Interviewer: How does the starting antibody Fv sit on its target, large ribosomal subunit protein uL30?

Starting design: VH: QVQLVQSGAEVKKPGASVKVSCKASGYTFTSSAVHWVRQAPGQGLEWMGRINPSLDMEKYAPRLQDRVTMTRDTSTSTVYMELSSLRSEDTAVYYCARRLDGNLPGKAVWGQGTTVTVSS VL: DVVMTQSPLSLPVTLGQPASISCKSSQSDVDNIGDTSFNWFQQRPGQSPRRLIYKVSNRVSGVPDRFSGSGSGTDFTLKISRVEAEDVGVYYCMQTSFSSSTFGQGTRLEIK

Target: MPKKLKIKLVKSPIGYSWDQKDTVKRLGLKKLNQVVIKDDLPQIRGMIRKVKHLVEVEEIEEGGSNA

The two are predicted to dock like this:
């Protein structure tokens, strides 16, 4: 079953490097407390690690209702 | 087969620290968070925190966050929980576990438990 | 901190009769996606806990169908339609979240 990640922006990226701000934007996180769902892929985990001080993460599996 | 194997029992004096290990096998270690849960004798389960090894992210229960540290060693597929400034109330069985998140289907996997006894 | 309050804390039941365990959360943990991250666990005497129910109402594979979970918001219930001798143990609810997770105090089920 493909696993997904719920990612929540819990801290403002203001005052952090351009690279970290861009990473938050590329994750689709536009405002504080917003939650997005992304596929659990190596590149997504890499982006999360870059901004781990700005986000919180929960592992989920969509489609688990059929499993 | 997915397994979590913990280090052996510990006897400690008040004020000391304890570090419990939890070695994972049978799955991709970095793909899943590991939780720590303790249970004092005759008491209920208490969530202590979790660590996501791939993300190197930790969250701790607010009651314990000033005394608990969780770390990982990806080369040995092992997570660690260290509890400092031990008191007699910290006497408990300490479990590591995976797949405790309420949105993850399937069975949870628990380590065998590590008894930590804190006595003067 | 989220507090999970179970009732009753002690539940003596006649073999073959139904049992019902309530769990109330001090705050709802429904995010903007609409998921509810909520478990029920069973701990038999001398054993590690095992998960019975995830996502409020989904039975884990191998859990008998006499176990069912329900609820929404802050109120959740575990039911056992006909209690069997093997059901003796302590039952815990658990809510998981981004920031922390919390177990209820436990409900001790015994055959009277």
């Amino acid at each position: 079953m493909p696993k997904k990640l719920k990612i929540k922006l819990v801290k403002s990226p203001i005052g952090y490097s351009w690279d970290q701000k861009d990473t938050v934007k590329r994750l689709g996180l536009k405002k504080l407390n917003q939650v997005v769902i992304k596929d659990d892929l190596p590149q997504i985990r890499g982006m999360i690690r870059k901004v781990k001080h700005l986000v919180e993460v929960e592992e989920i599996e969509e489609g688990g209702s059929n499993a | 087969q997915v397994q979590l194997v913990q280090s052996g029992a510990e006897v400690k004096k008040p004020g000391a620290s304890v570090k419990v290990s939890c070695k994972a096998s049978g799955y991709t270690f970095t793909s899943s968070a590991v939780h720590w849960v303790r249970q004092a004798p005759g008491q209920g389960l208490e969530w202590m925190g979790r660590i996501n090894p791939s993300l190197d992210m930790e969250k701790y229960a607010p009651r314990l966050q000033d005394r608990v540290t969780m770390t990982r060693d990806t080369s040995t597929s092992t997570v660690y929980m260290e509890l400092s400034s031990l008191r007699s109330e910290d006497t408990a069985v300490y479990y590591c576990a995976r797949r405790l998140d309420g949105n993850l289907p399937g069975k949870a996997v628990w380590g065998q438990g590590t008894t930590v006894t804190v006595s003067s | 901190d989220v507090v999970m309050t179970q009732s009753p804390l002690s539940l003596p039941v006649t073999l073959g009769q139904p049992a019902s365990i309530s769990c109330k959360s001090s705050q709802s943990d429904v995010d903007n996606i609409g998921d509810t991250s909520f478990n029920w666990f069973q701990q038999r005497p001398g054993q590690s806990p095992r998960r019975l129910i995830y996502k409020v109402s989904n039975r884990v594979s191998g859990v008998p169908d006499r176990f069912s979970g329900s609820g929404s918001g802050t109120d959740f219930t575990l039911k056992i339609s006909r209690v069997e001798a093997e059901d003796v143990g302590v039952y815990y609810c658990m809510q998981t979240s981004f920031s922390s997770s919390t177990f209820g105090q436990g409900t001790r089920l015994e055959i009277k």

Designer: Every structure and outcome here is computed, not measured. H: and L: mark heavy and light chain residues, unprefixed residues are the target's, and numbering is sequential along each chain.

CDR-H2 meets the target's helix, with H:Leu55 against Arg45 and Ile48, and H:Asp56 salt-bridged to Lys52. CDR-H3 follows the acidic stretch from Glu58 to Glu61, while L:Ile33 and L:Phe98 cover the sheet around Val35.

Interviewer: How does L:S99R compare with the start?

Designer: It probably matches it. Serine and arginine alike only graze Glu56 from CDR-L3, so the added charge finds no salt bridge. The start remains the working design.

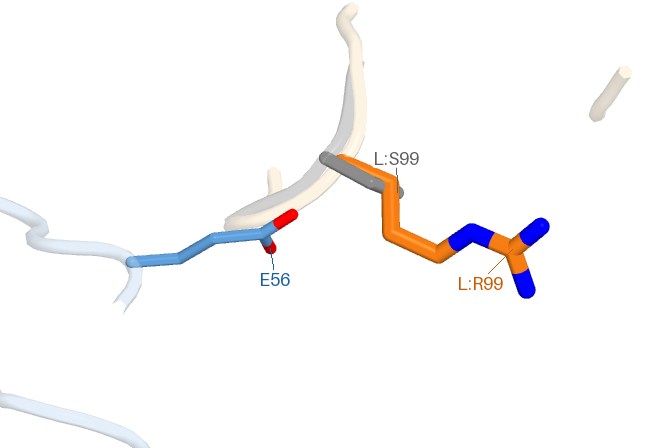
L:S99R near Glu56, with the old side chain gray, the new one orange and target residues blue. Here and below, any dashes link polar atoms that lie close in one sampled model; some don't hold up in repeat predictions, and the text doesn't count them.

Interviewer: What do H:N103H and L:S99N do to the interaction?

Designer: It holds in the prediction, and neither is kept. In CDR-H3, histidine retains asparagine's contacts with Glu58 and Ile60, trading a backbone hydrogen bond with Glu61 for a bond to Lys6. L:Asn99 still hardly reaches Glu56.

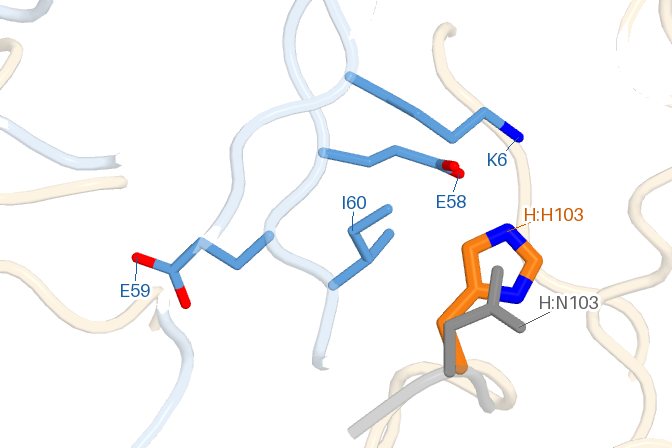
H:N103H with Lys6, Glu58, Glu59 and Ile60.

Interviewer: How does predicted affinity change with H:N103L?

Designer: It holds steady, so asparagine stays. Leucine lies against Lys6 and Ile60 but loses the hydrogen bonds to Glu58 and Glu61, suggesting that packing can stand in for them.

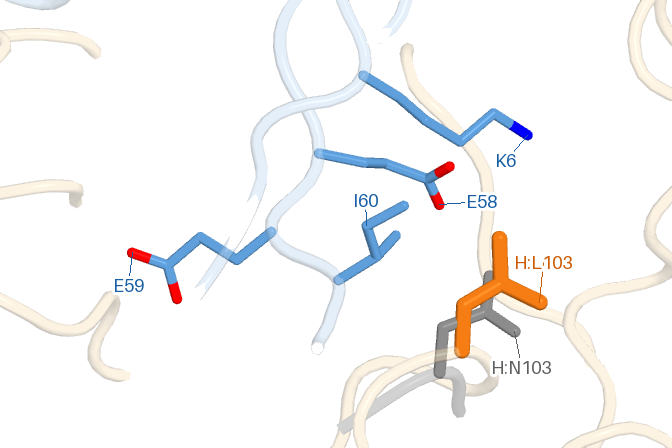
H:N103L with Lys6, Glu58, Glu59 and Ile60.

Interviewer: Would H:N52I be a gain or a loss?

Designer: A predicted gain, and it joins the working design. This CDR-H2 position gives up hydrogen bonds to Arg45 and Glu59 to rest against Val57. Burying a polar group costs it its water, so a hydrophobic contact may be the better bargain.

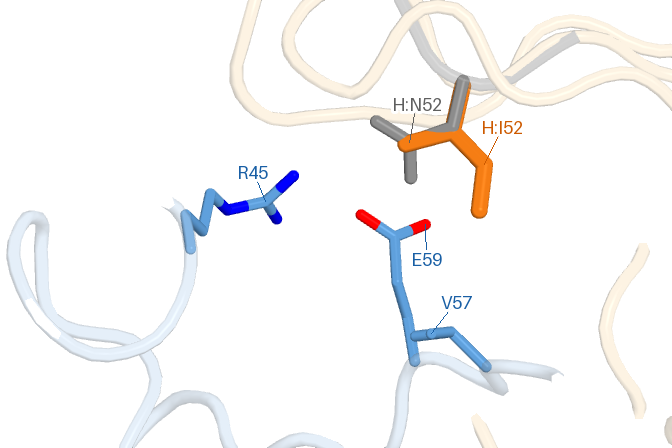
H:N52I with Arg45, Val57 and Glu59.

Interviewer: Briefly, what do H:D101G, L:V30L, L:N32S and L:S37N do for binding?

Designer: They improve it in the prediction, and all carry forward. Glycine removes a CDR-H3 negative charge close to Glu59, plausibly easing repulsion. In CDR-L1, position 30 stays off the target, L:Ser32 has less contact with Val35 than asparagine had, and L:Asn37 loses serine's hydrogen bond to Glu58. No single mutation can take the credit.

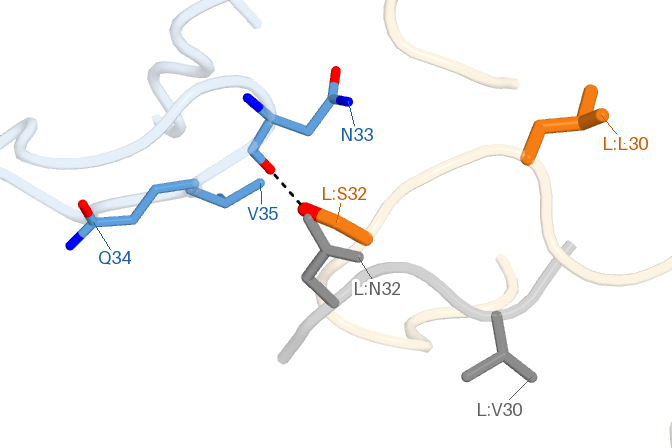
L:N32S and L:V30L near Asn33, Gln34 and Val35, with the old binder overlaid on the new pose.

Interviewer: True or false: H:N103H with H:L104R would outperform the working design.

Designer: False, the pair is predicted to underperform and is dropped. Histidine keeps Ile60 but loses the bonds to Glu58 and Glu61. Arginine swaps leucine's packing along Glu59, Ile60 and Glu61 for a salt bridge with Glu62. Since histidine is tolerated in an earlier background, the lost leucine packing is the likelier cause.

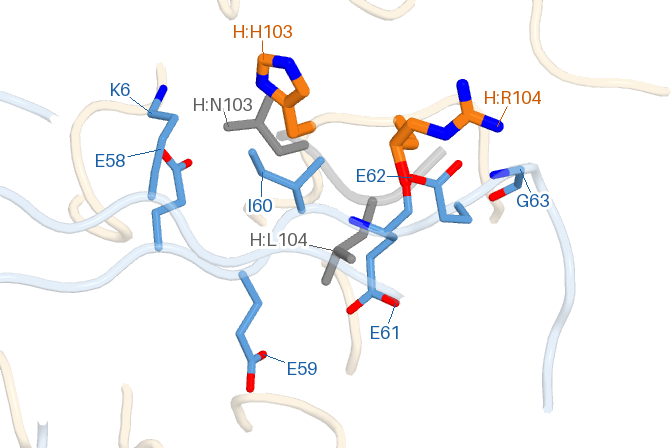
H:N103H and H:L104R with Lys6 and Glu58 through Gly63.

Interviewer: How does L:D35N compare with the working design?

Designer: It probably underperforms, so it is set aside. This CDR-L1 aspartate now only brushes Lys6, and asparagine makes no lasting contact. The H:Ser31 backbone also loses a bond to Arg45. Weaker attraction to the lysine may contribute.

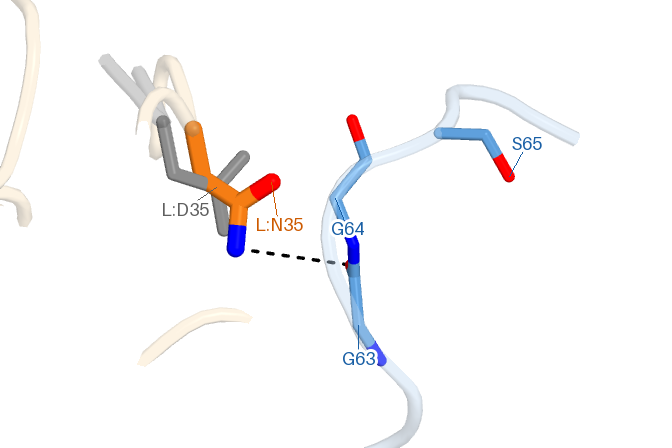
L:D35N near Gly63, Gly64 and Ser65, with the old binder overlaid on the new pose.

Interviewer: What does H:R99L together with L:D35N do to the interaction?

Designer: The pair tightens the modelled interaction, and both are kept. Leucine gives up arginine's salt bridge with Glu61, and the pose shifts. H:Asn103 lets go, H:Leu100 settles against Glu59 and Glu61, and the H:Gly101 backbone bonds to Glu61. L:Asn35, instead of brushing Lys6, pairs its backbone with Ala67 in the target's tail. Since L:D35N alone fares worse, H:R99L seems to make the difference, perhaps by letting CDR-H3 reseat, though it may need its partner.

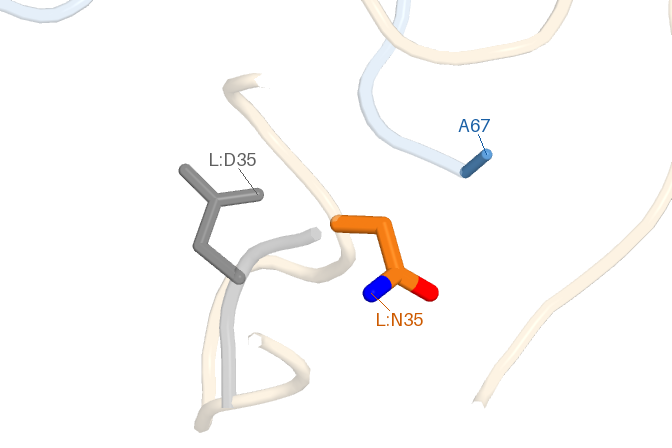
L:D35N near Ala67, with the old binder overlaid on the new pose.

Interviewer: What happens to predicted affinity with H:G106N, L:S32I, L:Y54R and L:N58D?

Designer: It falls, and none is kept. H:Asn106 loses glycine's backbone bond to Glu61, and L:Ile32 loses a faint contact with Ile37. Framework L:Tyr54 lies against Glu61, Gly63 and Gly64; arginine gains a salt bridge to Glu61 but leaves the glycines. L:Asp58 loses asparagine's bond to the Ser65 backbone. A poorer hold on the tail is a reasonable explanation.

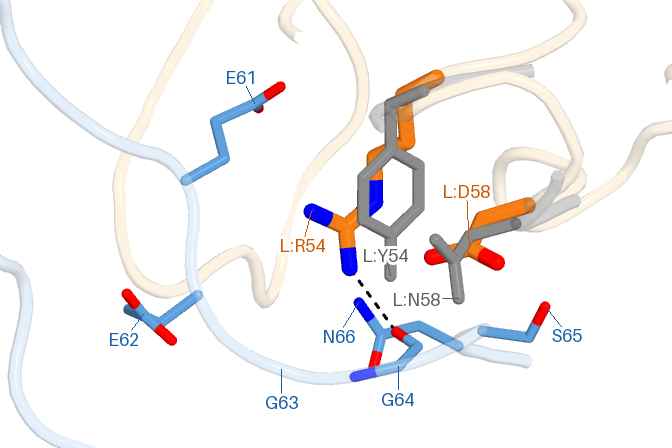
L:Y54R and L:N58D with Glu61 through Asn66.

Interviewer: Are H:L55D, H:M57S, L:S32M and L:S99A a gain or a loss?

Designer: A large predicted loss, and they are discarded. The variant has no reliable placement, so its contacts are unknown. In the working design, H:Leu55 covers Arg45, Ile48 and Arg49, H:Met57 covers Lys52 and Val57, and both light chain serines are marginal. Small polar replacements in CDR-H2 may strip the helix of its hydrophobic partners.

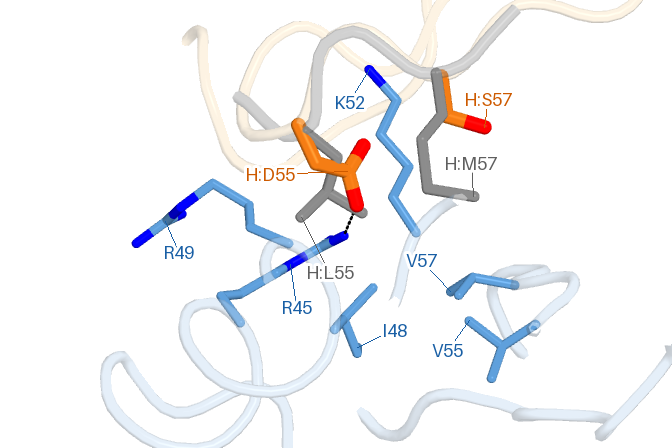
H:L55D and H:M57S with Arg45, Ile48, Arg49, Lys52 and Val57.

Interviewer: Briefly, H:D56L and binding?

Designer: It is expected to impair it, so aspartate stays. The backbone bond to Lys52 survives, but leucine cannot form the salt bridge, which suggests that the charge matters here.

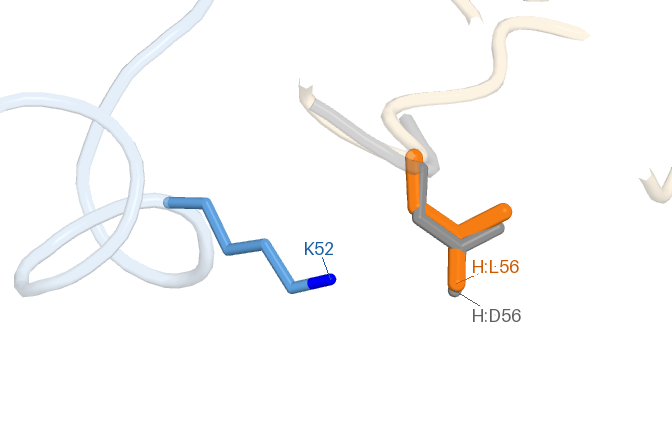
H:D56L beside Lys52.

Interviewer: True or false: H:S31G with L:T36I would beat the working design.

Designer: False, it is predicted to do worse, and neither is kept. In CDR-H1, glycine preserves the backbone bond to Arg45. In CDR-L1, isoleucine loses threonine's contact with Ile60. Either that loss or glycine's added flexibility could be responsible.

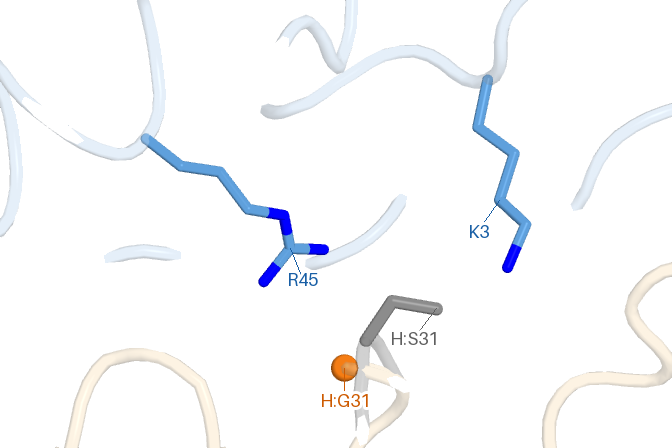
H:S31G with Lys3 and Arg45.

Interviewer: How do H:G101E, L:T36S, L:K55S and L:N58Q compare with the working design?

Designer: They probably underperform it, and are left out. Glutamate brings negative charge near Glu61 and loses glycine's backbone bond there. L:Ser36 leaves Ile60. In CDR-L2, L:Ser55 loses lysine's hydrogen bonds to Glu61, Gly63 and Asn66, while L:Gln58 comes away from Gly64 and Ser65. Again the tail appears to matter, though the causes cannot be separated.

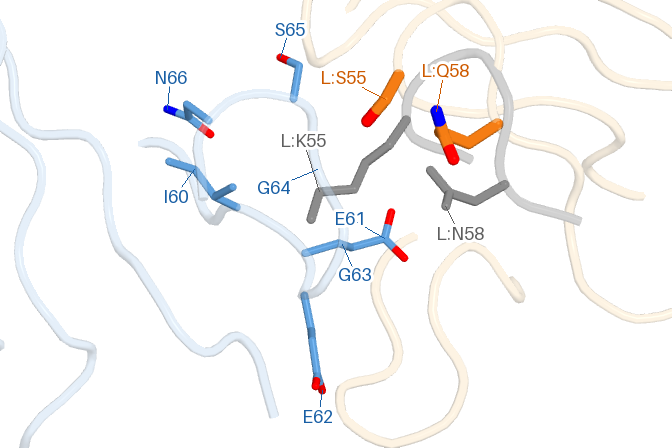
L:K55S and L:N58Q with Ile60 through Asn66.

Interviewer: What does H:E58I do to the interaction?

Designer: Nothing notable; the modelled interaction holds, and glutamate stays. Neither side chain engages the target from this CDR-H2 position, and the contact changes elsewhere apparently balance.

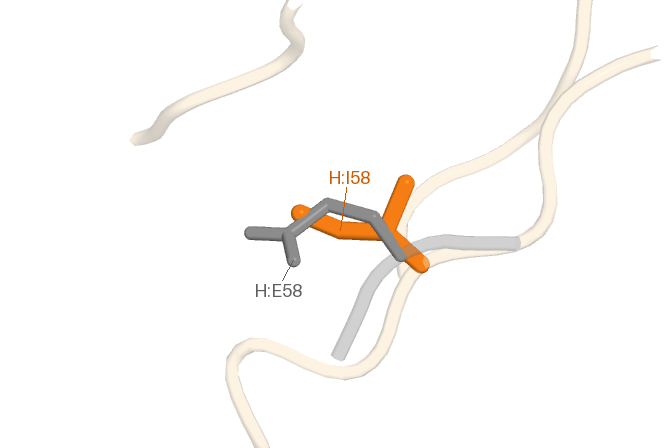
H:E58I, with no target residue close enough to draw.

Interviewer: Describe the change in predicted affinity with H:L100P.

Designer: It falls sharply, so leucine stays. Its packing against Lys3, Glu59 and Glu61 disappears, the pose shifts, and H:Gly101 loses its bond to Glu61. Proline restricts the backbone and may reshape CDR-H3. New contacts from H:Asn103 and H:Leu104 evidently do not compensate.

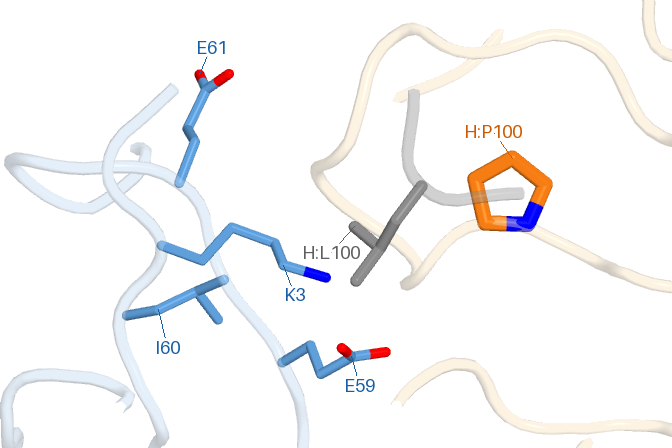
H:L100P with Lys3, Glu59, Ile60 and Glu61.

Interviewer: Is L:S97I a gain or a loss?

Designer: A computed gain, and it enters the working design. Both residues only skim Glu58, so direct contact does not explain it. Nearby, L:Phe98 trades packing on Val57 and Glu58 for a backbone bond to Glu58, and L:Ser99 bonds to the Val57 backbone. Isoleucine may help position CDR-L3.

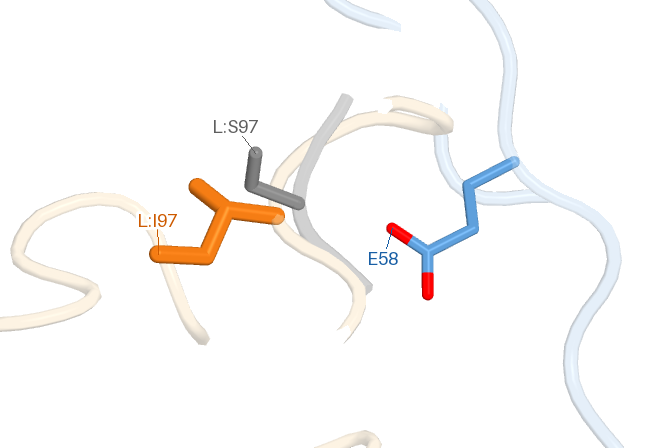
L:S97I near Glu58.

Interviewer: Briefly, what do H:L55E, H:M57W, H:L100H and L:T96K do for binding?

Designer: They are predicted to impair it severely, and are dropped. No trustworthy pose emerges. L:Thr96 only grazes Glu58, but the other original residues supply packing: H:Leu55 on Arg45 and Ile48, H:Met57 on Lys52 and Val57, and H:Leu100 on Glu59 and Glu61. Added charge, bulk and polarity plausibly disrupt those fits.

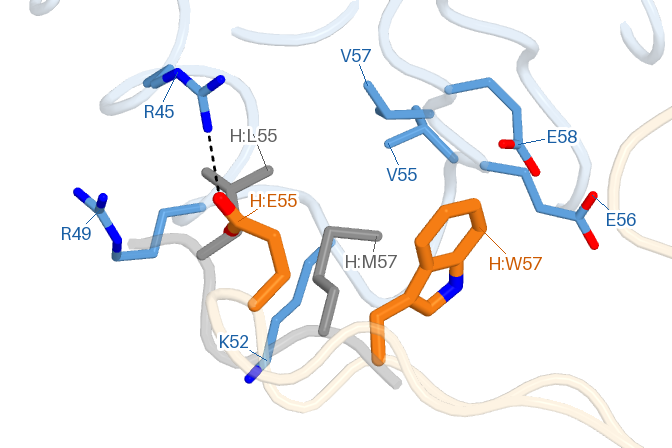
H:M57W and H:L55E with Arg45, Arg49, Lys52 and Val55 through Glu58.

Interviewer: True or false: H:S32E with H:A33Y would outperform the working design.

Designer: False, it is expected to underperform, and neither is kept. Glutamate loses serine's slight contact with Lys3 and Glu59. Tyrosine bonds to Glu59, as alanine's backbone did, and also lies against it, but H:Leu100 loses that residue and H:Gly101 its bond to Glu61. The ring may crowd CDR-H3, or the new charge may repel Glu59.

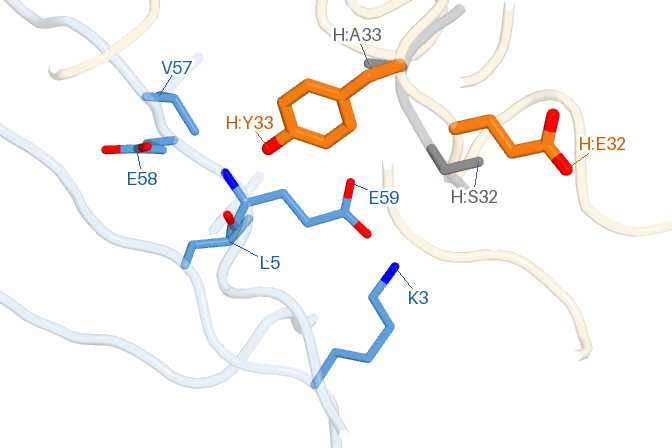
H:A33Y and H:S32E with Lys3, Leu5 and Val57 through Glu59.

Interviewer: Which design comes out best overall?

Designer: The one carrying H:N52I, H:R99L, H:D101G, L:V30L, L:N32S, L:D35N, L:S37N and L:S97I. It is predicted to bind far better than the start, with a confidently modelled interface.

Final design: VH: QVQLVQSGAEVKKPGASVKVSCKASGYTFTSSAVHWVRQAPGQGLEWMGRIIPSLDMEKYAPRLQDRVTMTRDTSTSTVYMELSSLRSEDTAVYYCARLLGGNLPGKAVWGQGTTVTVSS VL: DVVMTQSPLSLPVTLGQPASISCKSSQSDLDSIGNTNFNWFQQRPGQSPRRLIYKVSNRVSGVPDRFSGSGSGTDFTLKISRVEAEDVGVYYCMQTIFSSSTFGQGTRLEIK

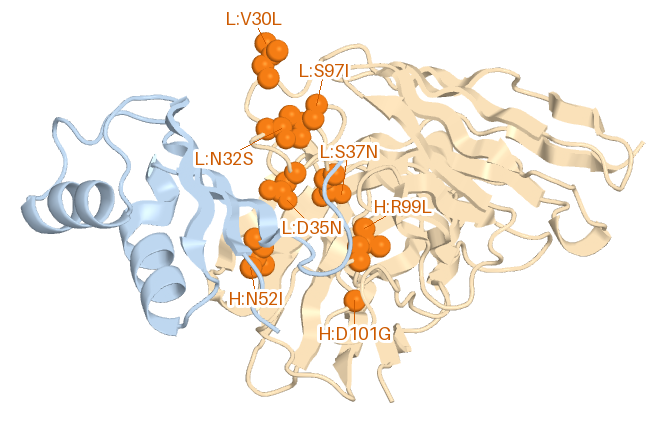
The final complex, with the target pale blue, the binder pale orange and side chains that differ from the start as orange spheres.

Interviewer: What does this target want from a binder?

Designer: At the helix, the predictions favor hydrophobic H:Leu55 and H:Met57, with acidic H:Asp56 for Lys52 and nonpolar H:Ile52 nearby. Along Glu58 to Glu61, they favor packing and backbone hydrogen bonds from H:Leu100, H:Gly101, H:Pro105 and H:Gly106, with leucine at H:99. On the sheet they favor hydrophobic L:Ile33 and L:Phe98, with L:Ile97 alongside. For the tail, they favor the ring of L:Tyr54 and hydrogen bonds from L:Lys55 and L:Asn58. Several of these preferences rest on contacts or grouped mutations alone.

They disfavor acids at H:55 or H:101, proline at H:100, and removing the charge at H:56. Nor does an acidic patch simply call for arginine: the variants that gain arginine salt bridges to Glu61 or Glu62 while surrendering packing are predicted to bind worse.